# Reading a nanobody interface with an excisionase

The target is an excisionase from Comamonadaceae, and the sequence used may be just one domain of it. The site is mostly helical, taking in a short loop and the C-terminal stretch.

Target: MKHTVTPKASTGTTVQPSIEPEWVLAAKYHELTGVTPTAVHQRRKEGKWLDGTHCAVINRRLYVNVRKADEWIRNQISQRQRAF

Starting nanobody (VHH): QVQLVESGGGLVQPGGSLRLSCAASGRGFSEYIMNWVRQPPGKGLEWVSGITQRGRYSVYADSVEGRFTIIRDNDKKMVYLQMTSLKTEDTAVYYCAKDKDMGTLEPEWVLSEGQGTQVTVSS

Computed backbone of the complex, before any changes:
């Protein structure tokens, strides 16, 4: 008698909300957006990006919050328009 | 490095719809904030809409909010402007524009090198 081994079915994939890293290393942020780590440091130095909101230094590594960074860019676009 | 070509303009009646396209070539398209700007007859440039590099956020001028939608497709290197409920005051040449320099405080728009695309809204 020959047994057929049926793989266990991977069942029931519920559509999940998109999982997106919120905090990435500055080098990864550069890959995603073209914004260099130097530009991130400059934004921090100038007070445009705030630690704990847009960026953070954790264990001497610079991280960027991608959603907050994108939000800031959106606001810059709006401010440039309103500068009339 | 990025070249932009607009298309999709035309003559349309008030209340009509139109979709503009902007085809990009070259490297680094996903690194740019992309914008639509327009020039009404006899007037200066007017910013219409912008979209962040990955498309997470879109921003609109008050005059078009609720009627226009900006969309980008980074895989195809395309930007679109879906226009609905068009009005005669929307008559203009439309350009797509790139913006990469977020380190300055002054507005800076780098328009395409093309002729734009004409939208005429008339009865």
């Amino acid at each position: 008698m020959k047994h057929t081994v049926t793989p266990k079915a991977s069942t029931g994939t519920t559509v999940q909300p998109s999982i997106e890293p919120e905090w990435v290393l500055a080098a990864k942020y550069h890959e995603l957006t073209g914004v260099t780590p130097t530009a991130v440091h400059q934004r921090r130095k100038e007070g445009k990006w705030l630690d704990g909101t847009h960026c953070a230094v954790i264990n001497r590594r610079l991280y960027v919050n991608v959603r907050k960074a994108d939000e800031w860019i959106r606001n810059q676009i709006s401010q440039r328009q309103r500068a009339f | 490095q990025v070249q932009l070509v607009e298309s999709g303009g035309g003559l349309v009646q008030p209340g009509g719809s139109l979709r503009l396209s902007c085809a990009a070539s070259g490297r680094g398209f996903s690194e740019y904030i992309m914008n639509w700007v327009r020039q009404p007859p006899g007037k200066g440039l007017e910013w219409v809409s912008g979209i962040t590099q990955r498309g997470r956020y879109s921003v609109y001028a008050d005059s078009v909010e609720g009627r226009f939608t900006i969309i980008r497709d980074n895989d195809k290197k395309m930007v679109y402007l879906q226009m609905t409920s068009l009005k005669t005051e929307d008559t203009a040449v439309y350009y797509c524009a790139k913006d990469k320099d977020m380190g300055t405080l002054e507005p800076e728009w780098v328009l395409s090198e093309g002729q734009g695309t004409q939208v005429t809204v008339s009865s």

Nothing here was measured: the structures and all effects on binding are a model's predictions. Each mutant is built from, and compared with, the best design so far, called the working design. Numbering runs sequentially along each chain, not by an antibody scheme.

## R56Q

The starting binder cannot be placed reliably on the target, so its contacts are unknown. What happens when its CDR2 Arg56 becomes glutamine?

Prediction: The mutant is a poorer predicted binder and is dropped. Its placement is also uncertain, so contacts offer no explanation.

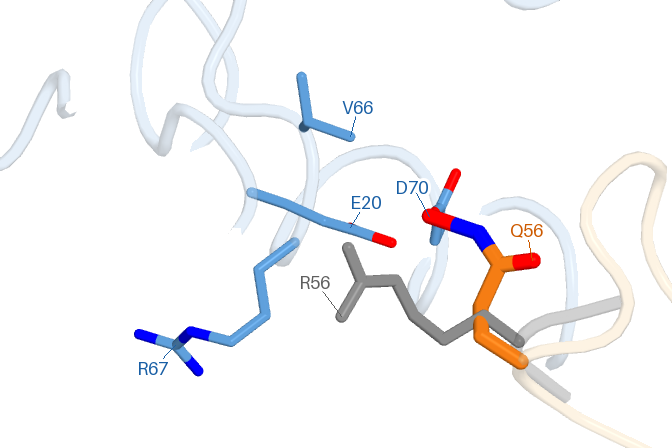
R56Q near target Glu20, Val66, Arg67 and Asp70, with the old side chain gray, the new one orange and target residues blue. These views use one predicted model apiece and draw its polar contacts as dashes; the text goes by what most predictions agree on, which may be fewer bonds.

## W109L

Binder Trp109, in CDR3, likewise has no known partner. How does the smaller leucine fare?

Prediction: This is a better predicted binder and becomes the working design. A credible pose emerges, with Leu109 against target Phe84. Leucine may fit beside that ring more easily than bulky tryptophan.

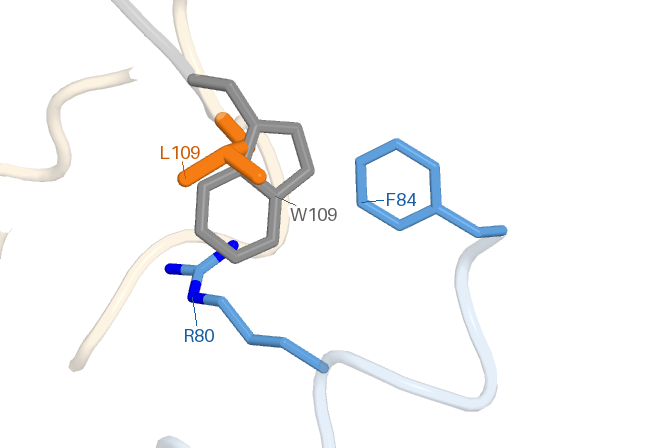
W109L beside target Arg80 and Phe84.

## S30L

Binder Ser30, in CDR1, grazes target Leu32 and Thr33. What does leucine do here?

Prediction: It makes a poorer predicted binder, so serine stays. Leu30 only brushes Thr33, probably leaving its hydrophobic surface unburied.

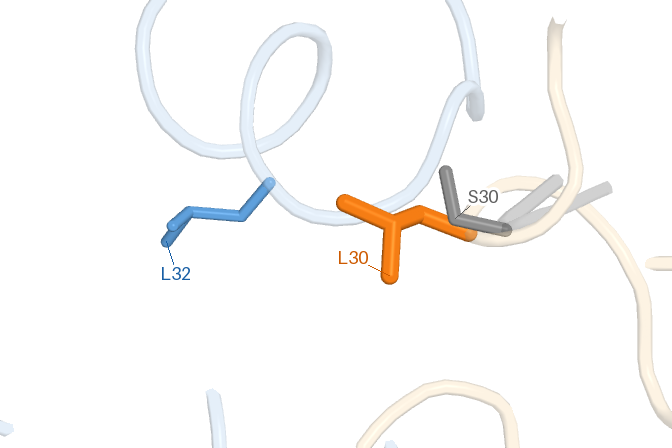
S30L near target Leu32.

## Q53P and T104G

In the binder, CDR2 Gln53 rests on target Thr33, while CDR3 Thr104 skims target Arg43, Glu46 and Lys48. What follows from proline and glycine, respectively?

Prediction: The pair gives a poorer predicted binder and is discarded. The pose moves, putting Pro53 against target Ile73 and Gly104 faintly in touch with Trp72, Gln76 and Arg80. Either replacement could reshape its loop, since proline restricts a backbone and glycine loosens it.

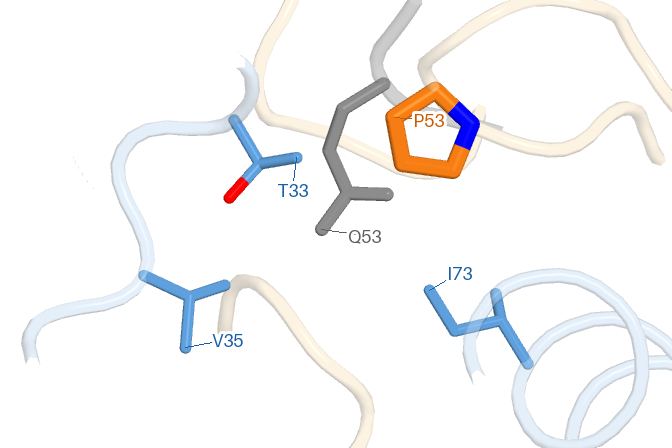
Q53P with target Thr33, Val35 and Ile73.

## I33F and D101Q

Binder Ile33, in CDR1, lies against target Ile73 and Ile77; binder Asp101, in CDR3, has no lasting contact. How do phenylalanine and glutamine compare?

Prediction: A far poorer predicted binder results, and neither is kept. The mutant has no dependable pose. Phenylalanine may crowd the target's isoleucines, though its effect is not isolated.

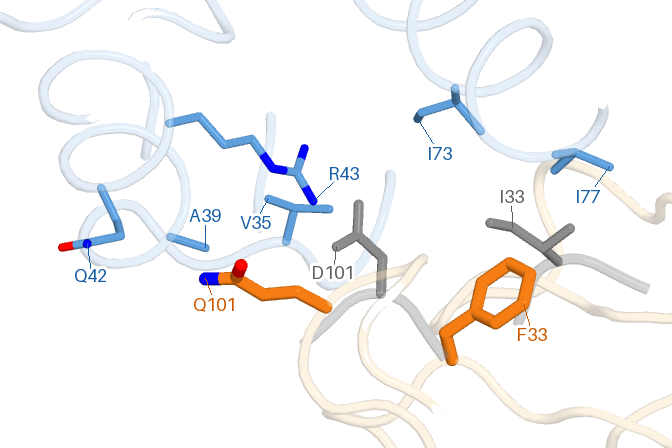
I33F and D101Q with target residues including Arg43, Ile73 and Ile77.

## R54N

Binder Arg54, in CDR2, touches target Leu32 and Thr33 and forms a salt bridge with Asp70. What if it becomes asparagine?

Prediction: The mutant is a much poorer predicted binder, so arginine remains. Placement becomes uncertain, perhaps because short, neutral asparagine lacks arginine's reach and charge.

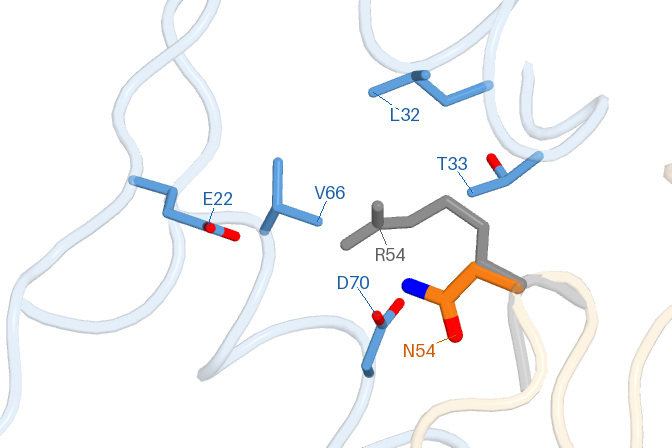
R54N laid onto the earlier design's pose, near target Leu32, Thr33 and Asp70.

## D101I

Binder Asp101 has no steady partner on the target. How does isoleucine do in its place?

Prediction: It yields a poorer predicted binder, without a reliable pose, and is set aside. Direct contacts do not explain this; aspartate might support the shape of CDR3.

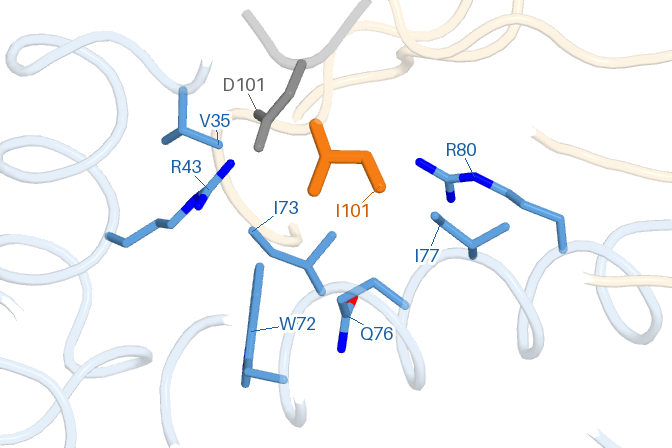
D101I with target residues including Trp72, Ile73, Gln76 and Arg80.

## R56L

Binder Arg56 now lies against target Arg67 and forms a salt bridge with Asp70. What is the effect of leucine?

Prediction: This mutant is a far poorer predicted binder and is dropped. No trustworthy pose remains. Both glutamine and leucine fall short here, suggesting that the positive charge matters.

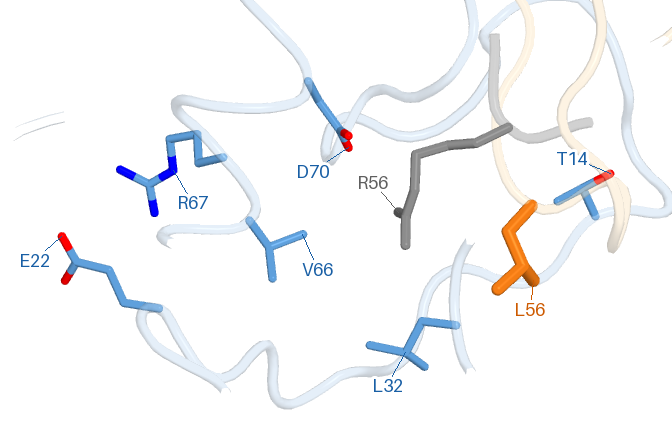
R56L near target Val66, Arg67 and Asp70.

## E31H

Binder Glu31, in CDR1, sits against target Gly34. What does histidine change?

Prediction: A better predicted binder emerges, and E31H joins the working design. His31 contacts target Thr33 and Gly34 and hydrogen-bonds to the backbone of the target's own Glu31. Binder Gln53 also gains a hydrogen bond to the Thr33 backbone. These bonds plausibly steady the binder where the target's helix ends.

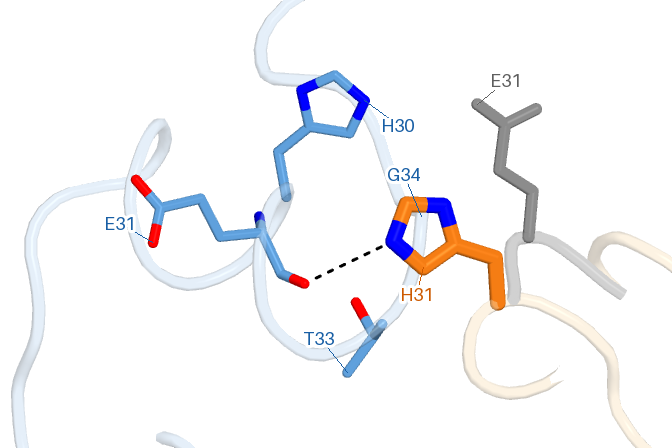
E31H beside target His30, Glu31, Thr33 and Gly34.

## M102Y

Binder Met102, in CDR3, leans on target Gln76. How does tyrosine compare?

Prediction: It is about as good a predicted binder, and methionine stays. Tyr102 touches target Gln76, Ile77 and Arg80, hydrogen-bonding to Arg80 and, through its backbone, to Arg43. The added contacts bring no clear benefit, possibly because burying polar groups has a cost.

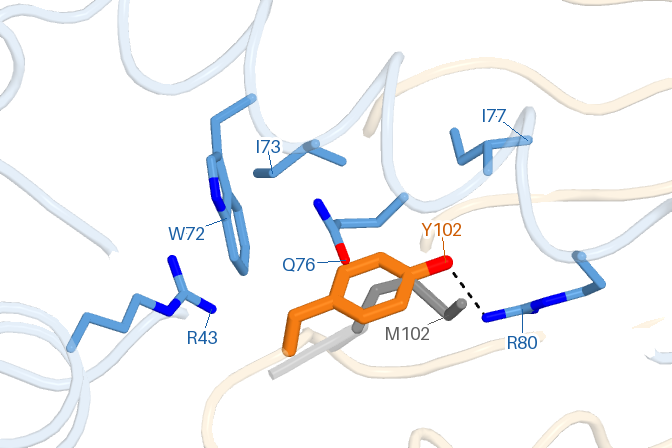
M102Y with target Arg43, Gln76, Ile77 and Arg80.

## Y57I and E106S

Binder Tyr57, in CDR2, lies along target Asp70, Glu71 and Arg74, hydrogen-bonding to Glu71. Binder Glu106, in CDR3, has no consistent partner. What do isoleucine and serine bring?

Prediction: Together they make a better predicted binder, and both are carried forward. The pose shifts: Ile57 meets target Asp70, Ile73 and Arg74, and the Ser106 backbone hydrogen-bonds to target Arg80.

Elsewhere, the backbones of binder Ser58 and Gly103 bond to target Arg74 and the Thr36 backbone, respectively. Binder Gln53 reaches target Gly34, while binder His31 loses its hydrogen bond and packing. The new seating may explain the gain, which cannot be assigned to either replacement alone.

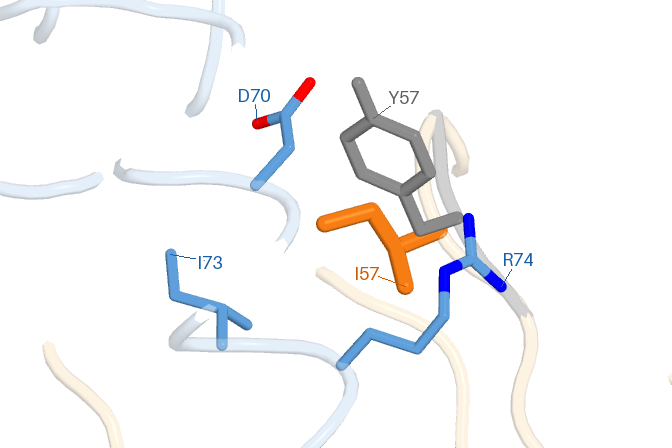
Y57I with the old binder laid onto the new pose, beside target Asp70, Ile73 and Arg74.

## Q53T and L105Y

Binder Gln53 touches target Gly34, and binder Leu105, in CDR3, nestles among target Ile73, Gln76 and Ile77. What happens with threonine and tyrosine?

Prediction: The result is a poorer predicted binder and is not kept. Thr53 hydrogen-bonds to the target's Thr33 backbone, and Tyr105 trades Ile73 for Arg80. Binder Arg56, Thr104 and Leu109 gain contacts, but binder Gly103 loses its bond to target Thr36. The losses may outweigh the gains.

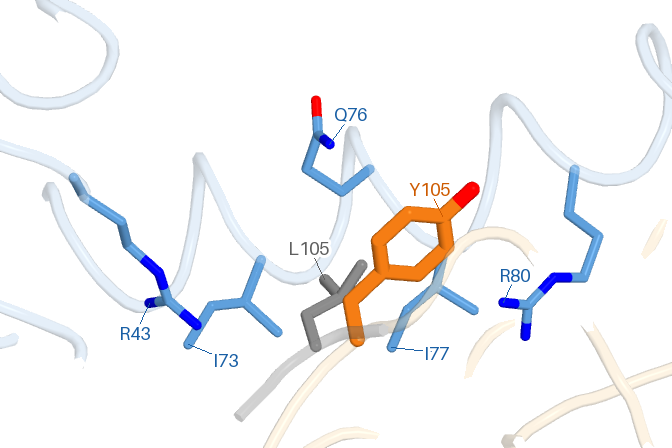
L105Y among target Ile73, Gln76, Ile77 and Arg80.

## T52I

Binder Thr52, in CDR2, only just reaches target Ile73 and Ile77. Does isoleucine make a difference?

Prediction: The mutant is a comparable predicted binder, so threonine stays. Ile52 settles against target Thr33 instead, apparently an even trade.

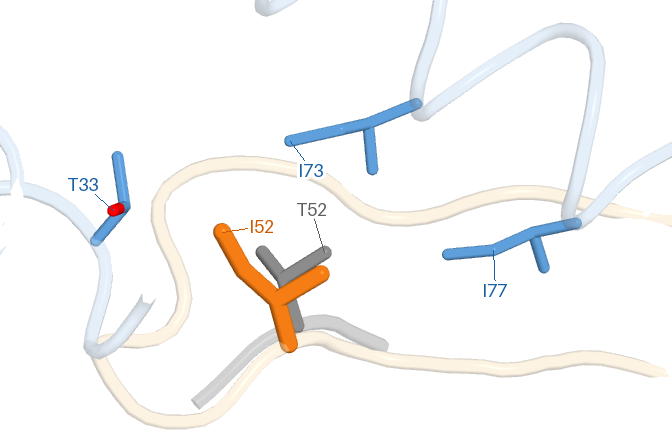
T52I with target Thr33, Ile73 and Ile77.

## Q53N and L105V

Binder Gln53 still meets target Gly34, and binder Leu105 meets target Ile73, Gln76 and Ile77. What if both are shortened, to asparagine and valine?

Prediction: Shortening both gives a poorer predicted binder, which is dropped. Asn53 hydrogen-bonds to the target's Thr33 backbone, and Val105 loses Ile73. Binder Leu109 gains target Arg80, but the bond from binder Gly103 to target Thr36 again disappears, a possible cause.

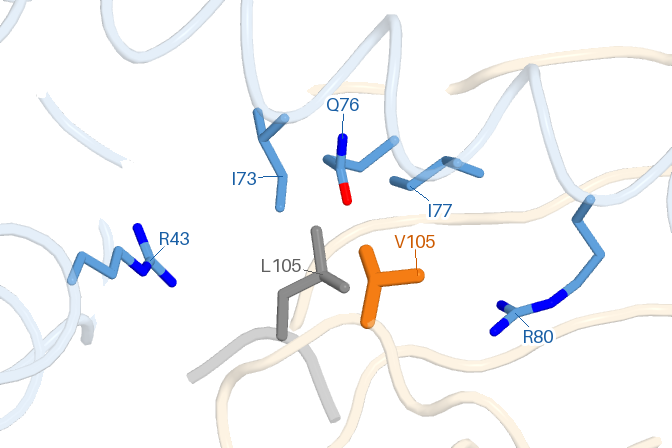
L105V in the double mutant, near target Ile73, Gln76 and Ile77.

## L105V

What does valine alone do in place of binder Leu105, against target Ile73, Gln76 and Ile77?

Prediction: It leaves a roughly equal predicted binder, and leucine is retained. Val105 holds both isoleucines but not Gln76, and binder Thr104 gains a hydrogen bond to target Arg43. The previous decline therefore probably stems from Q53N or from the combination.

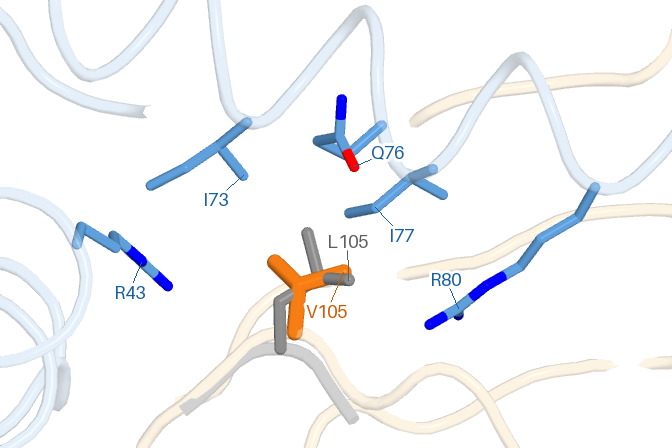
L105V alone, near target Arg43, Ile73, Gln76 and Ile77.

## R54N in the shifted pose

Binder Arg54 now rests on target Leu32 and Thr33 without its earlier salt bridge. How does asparagine fare in this setting?

Prediction: Once more it makes a far poorer predicted binder and is rejected. Asn54 touches Thr33 and hydrogen-bonds to the Leu32 backbone, while binder Arg56 gains packing against target Asp70. These contacts do not account for so large a drop; arginine's length or charge may matter even without the bridge.

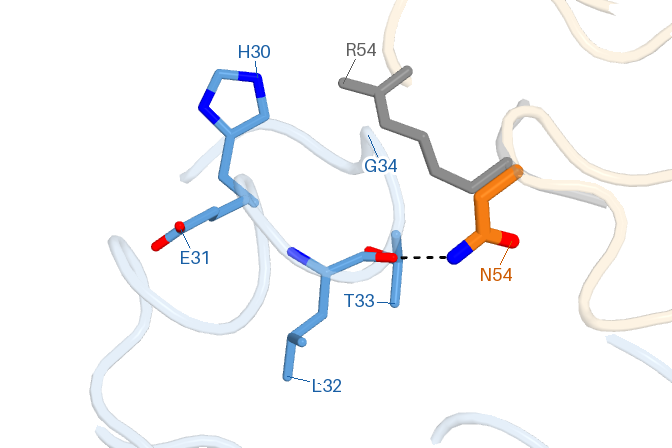
R54N beside target His30 through Gly34.

## I57L and D99K

Binder Ile57 contacts target Asp70, Ile73 and Arg74, while binder Asp99, in CDR3, forms a salt bridge with target Arg80. What comes of leucine and lysine?

Prediction: This is a much poorer predicted binder, and neither replacement stays. The binder can no longer be placed reliably. Lysine probably repels Arg80, although leucine's different branching may contribute.

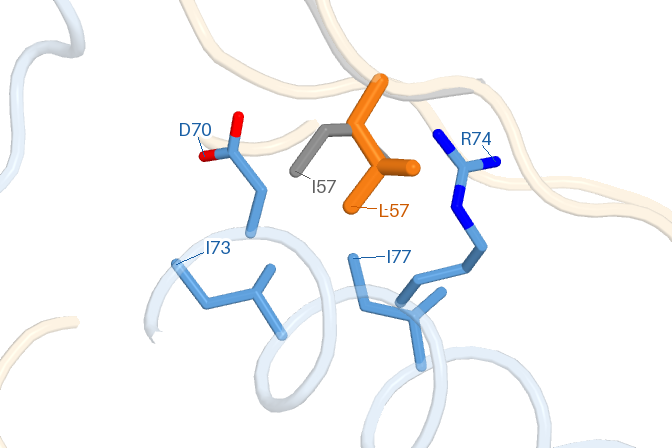
I57L laid onto the earlier design's pose, by target Asp70, Ile73, Arg74 and Ile77.

## W109L, E31H, Y57I and E106S together

The best design overall carries these four replacements. It is a far better predicted binder than the start, with moderate confidence in its modelled interface.

Final sequence: QVQLVESGGGLVQPGGSLRLSCAASGRGFSHYIMNWVRQPPGKGLEWVSGITQRGRISVYADSVEGRFTIIRDNDKKMVYLQMTSLKTEDTAVYYCAKDKDMGTLSPELVLSEGQGTQVTVSS

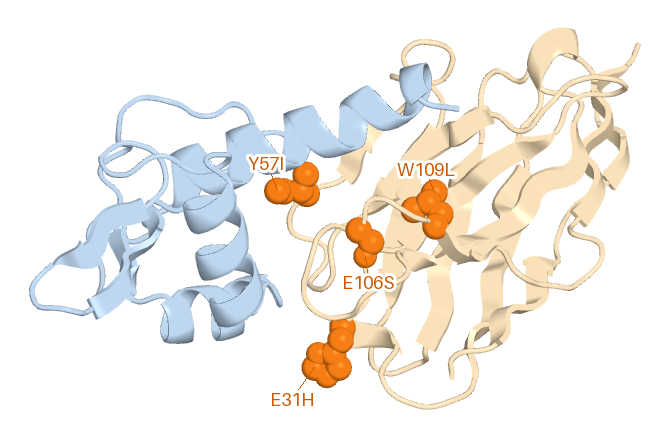
The whole final complex, with the target pale blue, the binder pale orange and side chains that differ from the start as orange spheres.

## What this target wants from a binder

The predictions favor aliphatic side chains along the target's C-terminal stretch: binder Ile57 against Ile73, leucine or valine at 105 against Ile73 and Ile77, and Leu109 against Phe84. Binder framework residues Val37, Leu45 and Trp47 also surround Phe84, though no mutant tests them.

Around this patch, they favor complementary charges and backbone hydrogen bonds. Binder Arg56 pairs with target Asp70, binder Asp99 pairs with target Arg80, and binder Arg54 covers target Leu32 and Thr33. The backbones of binder Ser58, Gly103 and Ser106 bond to target Arg74, Thr36 and Arg80, respectively. Histidine is preferred to glutamate at binder position 31, although its contacts do not survive the shift in pose.

The predictions argue against short or neutral replacements for binder Arg54 and Arg56, and against leucine at 30 or isoleucine at 101. Less certainly, since the evidence comes from paired replacements, they disfavor changing binder Gln53, enlarging Ile33 or reversing the charge at 99. Extra contacts alone, as with Tyr102, need not make a better predicted binder.